The binder, an antibody Fv, covered a surface made mostly of β-strands on a cellulose binding domain-containing protein from Actinomycetes. Small polar side chains lay there among exposed tryptophans. All structures and binding outcomes below were predicted by computer, not measured.

Target: MTGACSATIETTNSWPGGFQSNVTVRAGGSAVNGWTVKWTWPSGQTISSLWNGTQSVSGSSVTVRNADYNGSIAAGGSTMFGFTANGIAATPTATCTTP

Starting design: VH: QVQLVQSGGGLVKPGGSLRLSCAASGFTFSRSRMSWIRQAPGKGLEWVSDISSSGKTTEYADFVKGRLTISRDNVKNSMYLHMNSLRVEDTAVYYCARSYPFTLVWGQGTLVTVSA VL: EIVMTQSPGTLSLSPGETATLSCRASQMLNDDRMAWYQQRRGQAPRLLIYGASNRDTDTPDRFRGSGSGTDFILTISRLEPEDFAVYYCQYQYMMTFTFGQGTKLEIK

Predicted structure:
Amino acid sequence: MTGACSATIETTNSWPGGFQSNVTVRAGGSAVNGWTVKWTWPSGQTISSLWNGTQSVSGSSVTVRNADYNGSIAAGGSTMFGFTANGIAATPTATCTTP
Amino acid sequence: QVQLVQSGGGLVKPGGSLRLSCAASGFTFSRSRMSWIRQAPGKGLEWVSDISSSGKTTEYADFVKGRLTISRDNVKNSMYLHMNSLRVEDTAVYYCARSYPFTLVWGQGTLVTVSA
Amino acid sequence: EIVMTQSPGTLSLSPGETATLSCRASQMLNDDRMAWYQQRRGQAPRLLIYGASNRDTDTPDRFRGSGSGTDFILTISRLEPEDFAVYYCQYQYMMTFTFGQGTKLEIK
Repeated sequence: MTGACSATIETTNSWPGGFQSNVTVRAGGSAVNGWTVKWTWPSGQTISSLWNGTQSVSGSSVTVRNADYNGSIAAGGSTMFGFTANGIAATPTATCTTP
Repeated sequence: QVQLVQSGGGLVKPGGSLRLSCAASGFTFSRSRMSWIRQAPGKGLEWVSDISSSGKTTEYADFVKGRLTISRDNVKNSMYLHMNSLRVEDTAVYYCARSYPFTLVWGQGTLVTVSA
Repeated sequence: EIVMTQSPGTLSLSPGETATLSCRASQMLNDDRMAWYQQRRGQAPRLLIYGASNRDTDTPDRFRGSGSGTDFILTISRLEPEDFAVYYCQYQYMMTFTFGQGTKLEIK
């Protein structure tokens, strides 16, 4: 995504039945003040714990909004949130939007 | 059945360098996050560094200050800590560890002694 | 930054007694990331308790983890000679591990 922000999911650890991921949220050419990241799980994964963000889940769709302390990202900068999940590790394409 | 066999420690003078190695078996190394933890003589445990399963993401404790570099070779099932500009206060047993959901499984430890 | 504070620093007891070791966090924690380790003299640490209260496979049932939020307890009943060691609590926050400073359990 070439808009105001982008998000990339990386699997950082995995084990039978679960995995841990980082999500890097990057600002484009302009500073960001608040961000929302969304993705859809491909194979029934569920988040078991999430930090540095606030999650909302509908079926396989996950929405994560910034925490109170990491919504501001300088132009060209980044922040991150992370989670653990049940299921087989996946790195779906995530979208990032701003208010 | 998890085994973490460490090597590469020893005595070095201040300002010197060492490379610590950790060879893994008994688990899928390429899917596991790995850590280095140290323990100065008579002191507690101190986290040093982490590396993600692919090696793309690394983290370091503040006291490292760019002097230590963690790396991994997923073909050889090995993790490394390259240590530069060593100081007397870096004297410790260094443990490699496998991160399994929020817990650690430890290697036997490697002593690094930094002394004039 | 999360700080884990263990108390007491040293606990002197006799075999057969019950030890109570405390670990206090500087902020509310997710219990499932809390662990306890035993380190005997000259050995690497060994996992005892994960998820605040779950015993690892080889952990004797006399070891019990409890507590939540900011206050966590390791209780060791019917102390055996091999239990006299140093105990560390540990928490993983994001990519980093934080350890308490340790409680040394020594023979009275």

Numbering is sequential along each chain. H: and L: mark the binder's heavy and light chains, and target residues have no prefix. Each round altered the template, the best design so far.

## Round 1: L:R33H

Where L:R33H was made, predicted affinity climbed. In CDR-L1, histidine kept arginine's hydrogen bond to Ser49 and its packing against Trp51. H:Phe102 also reached Trp51, while H:Ser53 and H:Ser54 lost hydrogen bonds to Thr11 and Glu10. A compact ring may have suited the tryptophan better than a long, charged chain. This variant became the template.

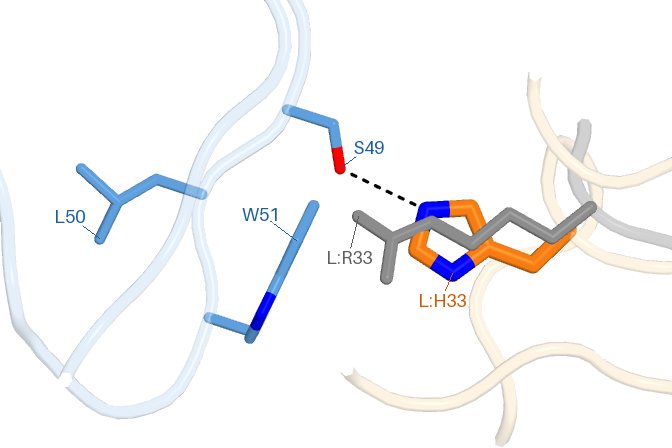
L:R33H beside Ser49 and Trp51, with the old side chain gray, the new one orange and target residues blue. Each close-up shows one of several predicted models, with close polar atoms joined by dashes; a bond that most other predictions lack is treated as absent in the text.

## Round 2: H:Y100T/L:M95F

After H:Y100T/L:M95F, the binder was predicted to hold the target more loosely than the template did. In CDR-L3, phenylalanine packed against Asn22 and Trp51, where methionine had only grazed Asn22. In CDR-H3, however, threonine gave up tyrosine's packing on Trp15. That loss may have outweighed the gain, though neither change was tested alone.

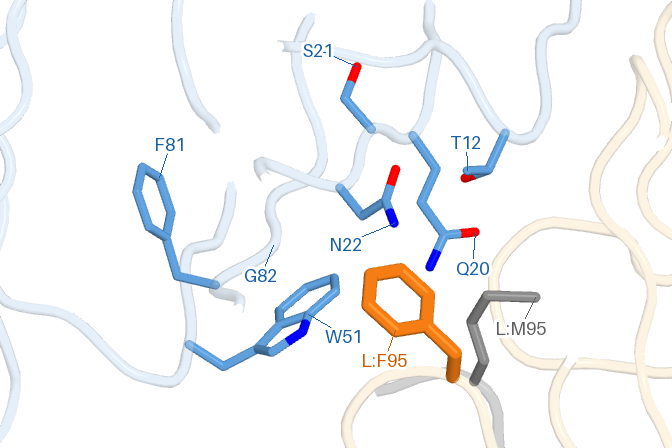
L:M95F near Asn22 and Trp51.

## Round 3: H:S32Q/H:S99H

For H:S32Q/H:S99H, the computed comparison with the template was unfavorable. H:Gln32 in CDR-H1 gained a hydrogen bond to the Ser14 backbone, and H:His99 kept the backbone bond to Asn13. Neighboring bonds from H:Arg33 to Gln20 and H:Ser53 to Thr12 disappeared, suggesting that the larger side chains disturbed the fit.

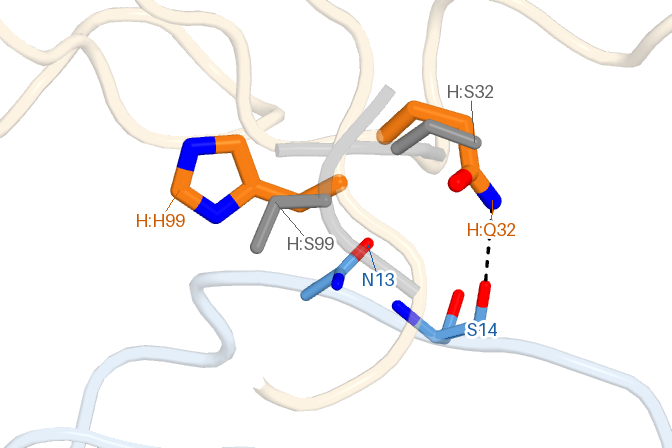
H:S32Q/H:S99H beside Asn13 and Ser14.

## Round 4: H:S54D/H:F102V

The H:S54D/H:F102V variant was predicted to bind far worse, and could not be placed reliably on the target. Valine replaced a ring that had packed on Trp51 and Thr84, while aspartate put a negative charge in CDR-H2 near Glu10. Lost packing, charge repulsion or both could have been responsible.

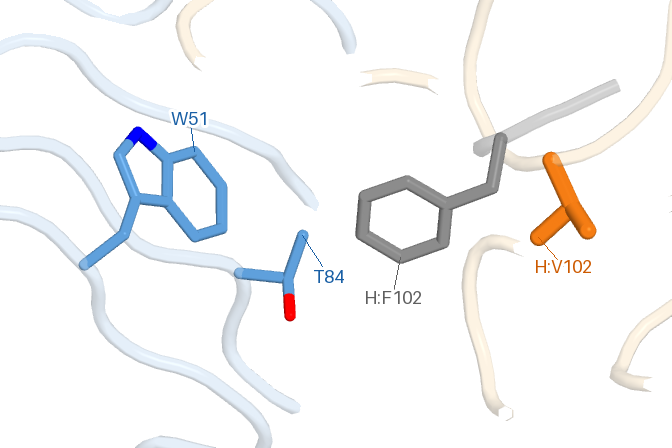
H:F102V laid onto the template's pose, near Trp51 and Thr84.

## Round 5: H:S32P/H:K56A

With H:S32P/H:K56A, predicted affinity slipped, and the binding position was again uncertain. The original residues had only brushed Asn13 and Glu10, respectively. Proline might have distorted CDR-H1, and alanine removed a positive charge near Glu10, but their effects could not be separated.

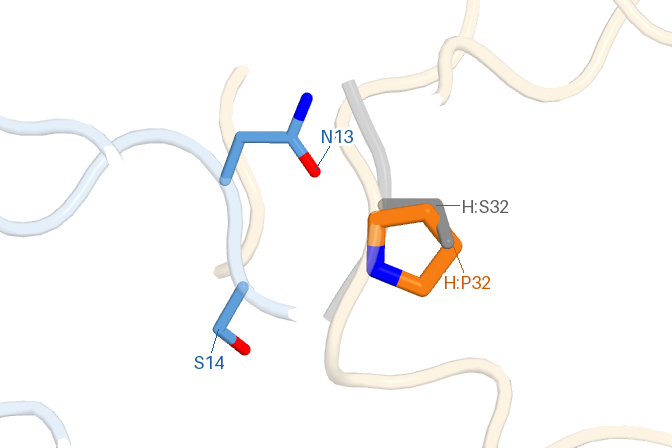
H:S32P near Asn13 and Ser14.

## Round 6: H:P101F

After H:P101F, the modelled hold on the target was looser. Phenylalanine packed on Trp15 as proline had, and H:Phe102 added contact with Gln20. These contacts did not explain the decline; proline's rigidity may have helped shape CDR-H3.

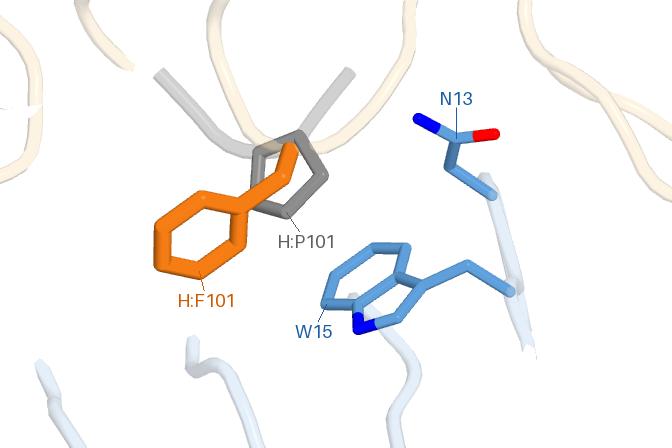
H:P101F beside Asn13 and Trp15.

## Round 7: H:K56R

H:K56R computed as about level with the template. Arginine packed against Glu10, which lysine had scarcely reached. Both are positively charged, and the closer contact apparently added little, so lysine stayed.

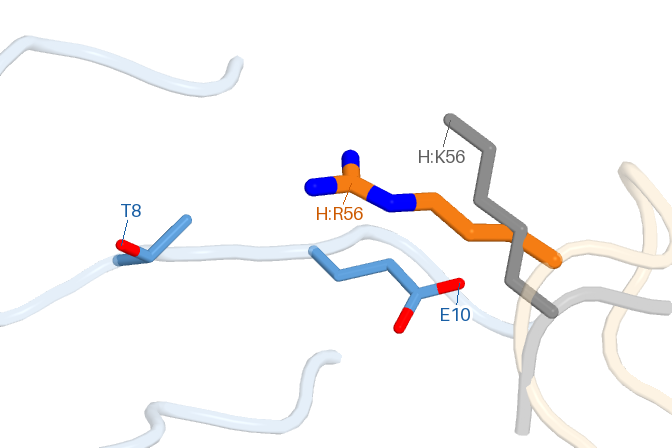
H:K56R near Thr8 and Glu10.

## Round 8: L:H33Q

For L:H33Q, the interface was predicted to bind worse. Glutamine kept no stable contact, where histidine had engaged Ser49 and Trp51. Hydrogen bonds from L:Asn30 to Ser49 and L:Tyr93 to Asn52 also vanished, as did H:Phe102's packing on Thr84. The ring seemed to steady its surroundings.

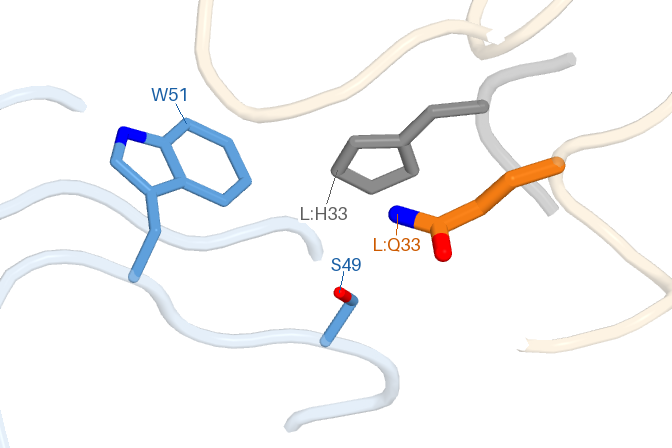
L:H33Q near Ser49 and Trp51.

## Round 9: H:S54R

Where H:S54R was made, predicted affinity was roughly preserved. Serine had lightly touched Glu10, and arginine found no lasting partner, although H:Lys56 now packed on that glutamate. A nearby opposite charge did not guarantee a salt bridge, and the template was retained.

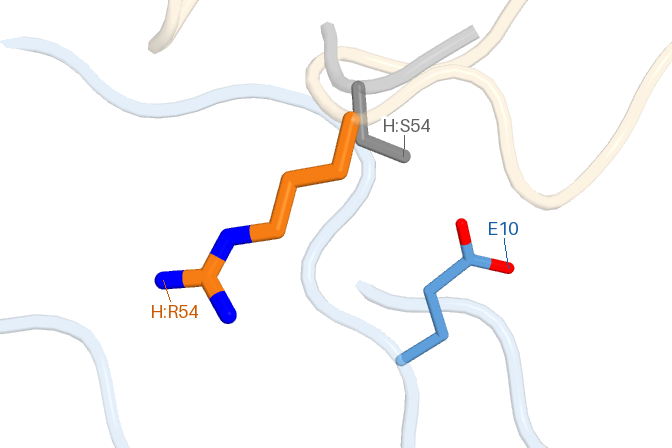
H:S54R near Glu10.

## Round 10: H:S32L

After H:S32L, the binder was expected to hold on more loosely. Leucine only skimmed Asn13 and Ser14, much as serine had skimmed Asn13. The contacts gave no clear cause, but all three variants replacing this serine had fared worse, consistent with a need for a small, polar residue.

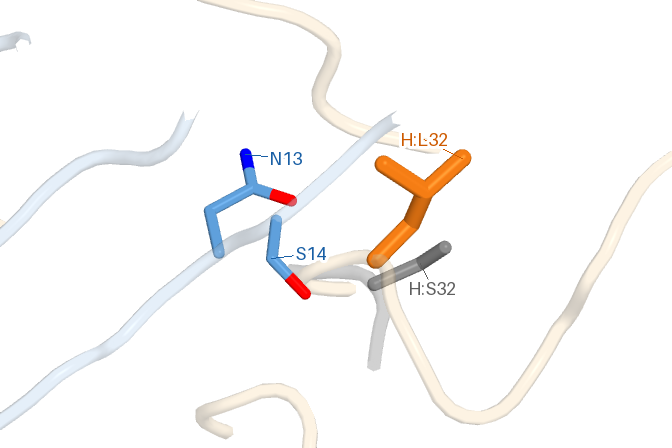
H:S32L beside Asn13 and Ser14.

## Round 11: L:Y93L/L:M94F

For L:Y93L/L:M94F, the computed comparison with the template was favorable. L:Leu93 traded tyrosine's hydrogen bond to Asn52 for packing on Trp51. L:Phe94 extended methionine's contact with Trp51 across Asn52, Met80, Phe81 and Gly82, and L:Met95 settled against Thr12. Broader nonpolar burial plausibly explained the gain, since glycine leaves room for a flat ring. Both changes were carried forward.

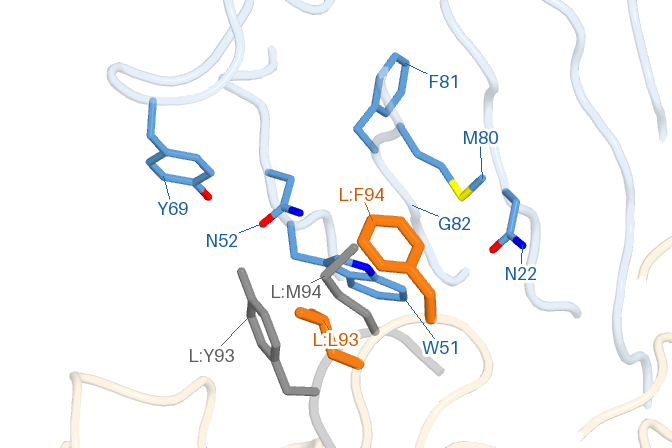
L:Y93L/L:M94F among Trp51, Asn52, Met80, Phe81 and Gly82.

## Round 12: L:F94Y

The L:F94Y variant was predicted to bind worse. Tyrosine hydrogen-bonded to Asn22 and, through the backbone, to Gln20. It still packed on Trp51 and Met80, but lost Asn52, Phe81 and Gly82. Accommodating the hydroxyl probably drew the ring out of its snug position.

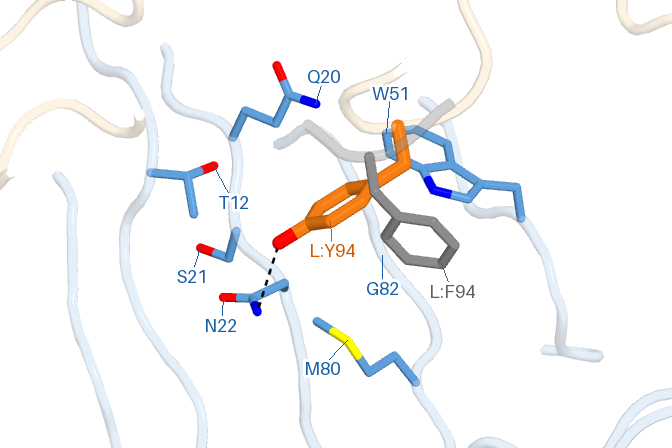
L:F94Y near Gln20, Asn22, Trp51 and Met80.

## Round 13: H:R33Q

With H:R33Q, predicted affinity climbed sharply. This CDR-H1 glutamine kept arginine's backbone bond and packing with Asn13 but dropped the hydrogen bond to Gln20, and H:Ser53 lost a bond to Thr12. The contacts alone did not account for the gain. A shorter, neutral side chain may have avoided the cost of burying a charge against an uncharged patch. This variant became the template.

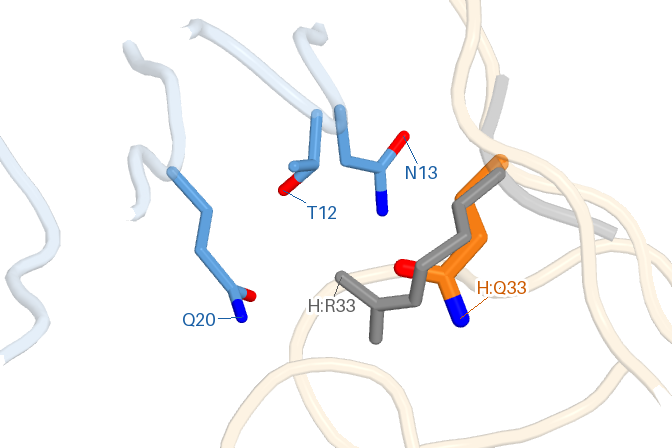
H:R33Q beside Thr12, Asn13 and Gln20.

## Round 14: L:H33Q/L:F94M

After L:H33Q/L:F94M, the modelled hold was looser than the template's. L:Gln33 packed on Trp51 as histidine had. L:Met94 kept most of phenylalanine's contacts, exchanging Asn52 for Asn22. Flexible chains may have covered this patch less well than rings, though the pair left their separate costs unknown.

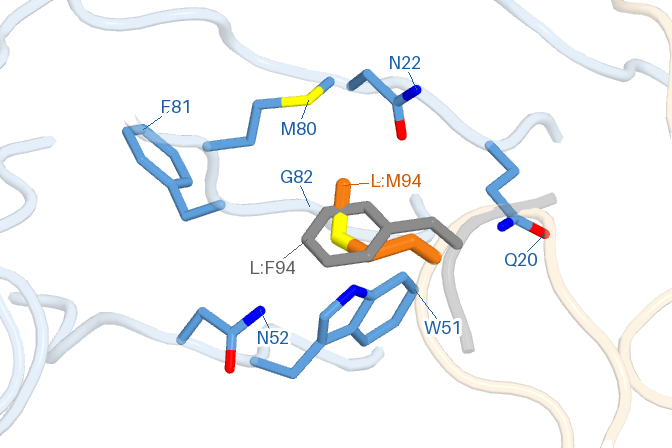
L:F94M near Asn22, Trp51, Asn52 and Met80.

## Round 15: H:S99A

H:S99A came out about even with the template in predicted binding. Alanine kept the hydrogen bond to Asn13, which used the CDR-H3 backbone and needed no serine hydroxyl. The change was not retained.

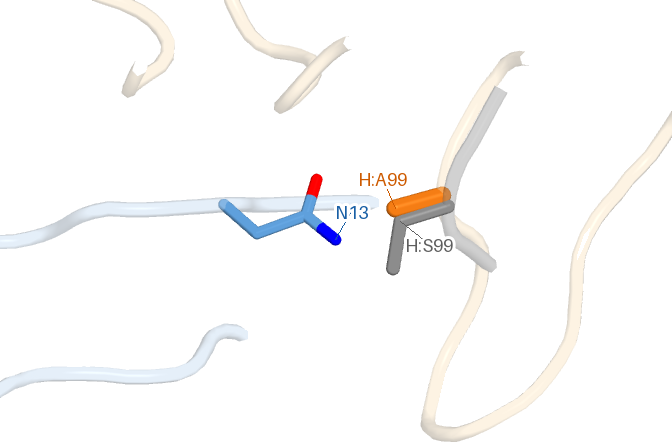
H:S99A beside Asn13.

## The final design

The best design came from round 13 and carried H:R33Q/L:R33H/L:Y93L/L:M94F. It was predicted to bind far better than the starting design, with a confidently modelled interface.

Final design: VH: QVQLVQSGGGLVKPGGSLRLSCAASGFTFSRSQMSWIRQAPGKGLEWVSDISSSGKTTEYADFVKGRLTISRDNVKNSMYLHMNSLRVEDTAVYYCARSYPFTLVWGQGTLVTVSA VL: EIVMTQSPGTLSLSPGETATLSCRASQMLNDDHMAWYQQRRGQAPRLLIYGASNRDTDTPDRFRGSGSGTDFILTISRLEPEDFAVYYCQYQLFMTFTFGQGTKLEIK

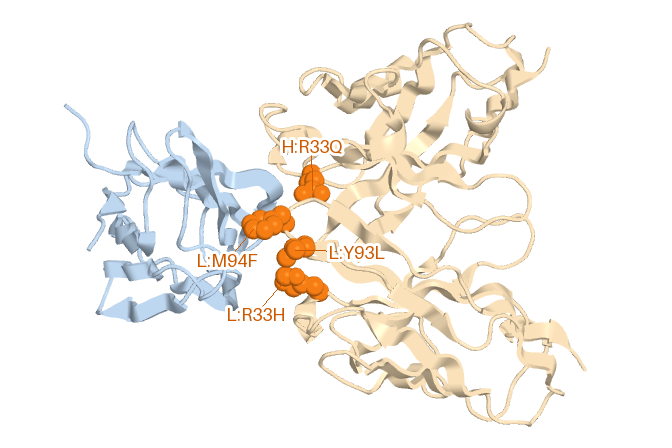
The final complex, with the target pale blue, the binder pale orange and side chains that differ from the start as orange spheres.

## What the target wanted

The predictions favored rings and nonpolar side chains around Trp51: L:His33, L:Leu93, H:Phe102 and L:Phe94, which also covered Met80 to Gly82. H:Tyr100 and H:Pro101 covered Trp15. Along Glu10 to Ser14, H:Ser52 and H:Thr57 supplied side-chain hydrogen bonds, while H:Arg31, H:Gln33, H:Ser53 and H:Ser99 bonded through their backbones. Neutral glutamine was strongly preferred to arginine at H:33, and either serine or alanine served at H:99.

The predictions disfavored leucine at H:32, phenylalanine at H:101, tyrosine at L:94, and arginine or glutamine at L:33. Shrinking the CDR-H3 aromatics also looked risky, though it was tried only alongside other changes. Arginines near Glu10 brought no clear benefit. Overall, the models favored close, uncharged packing over additional hydrogen bonds.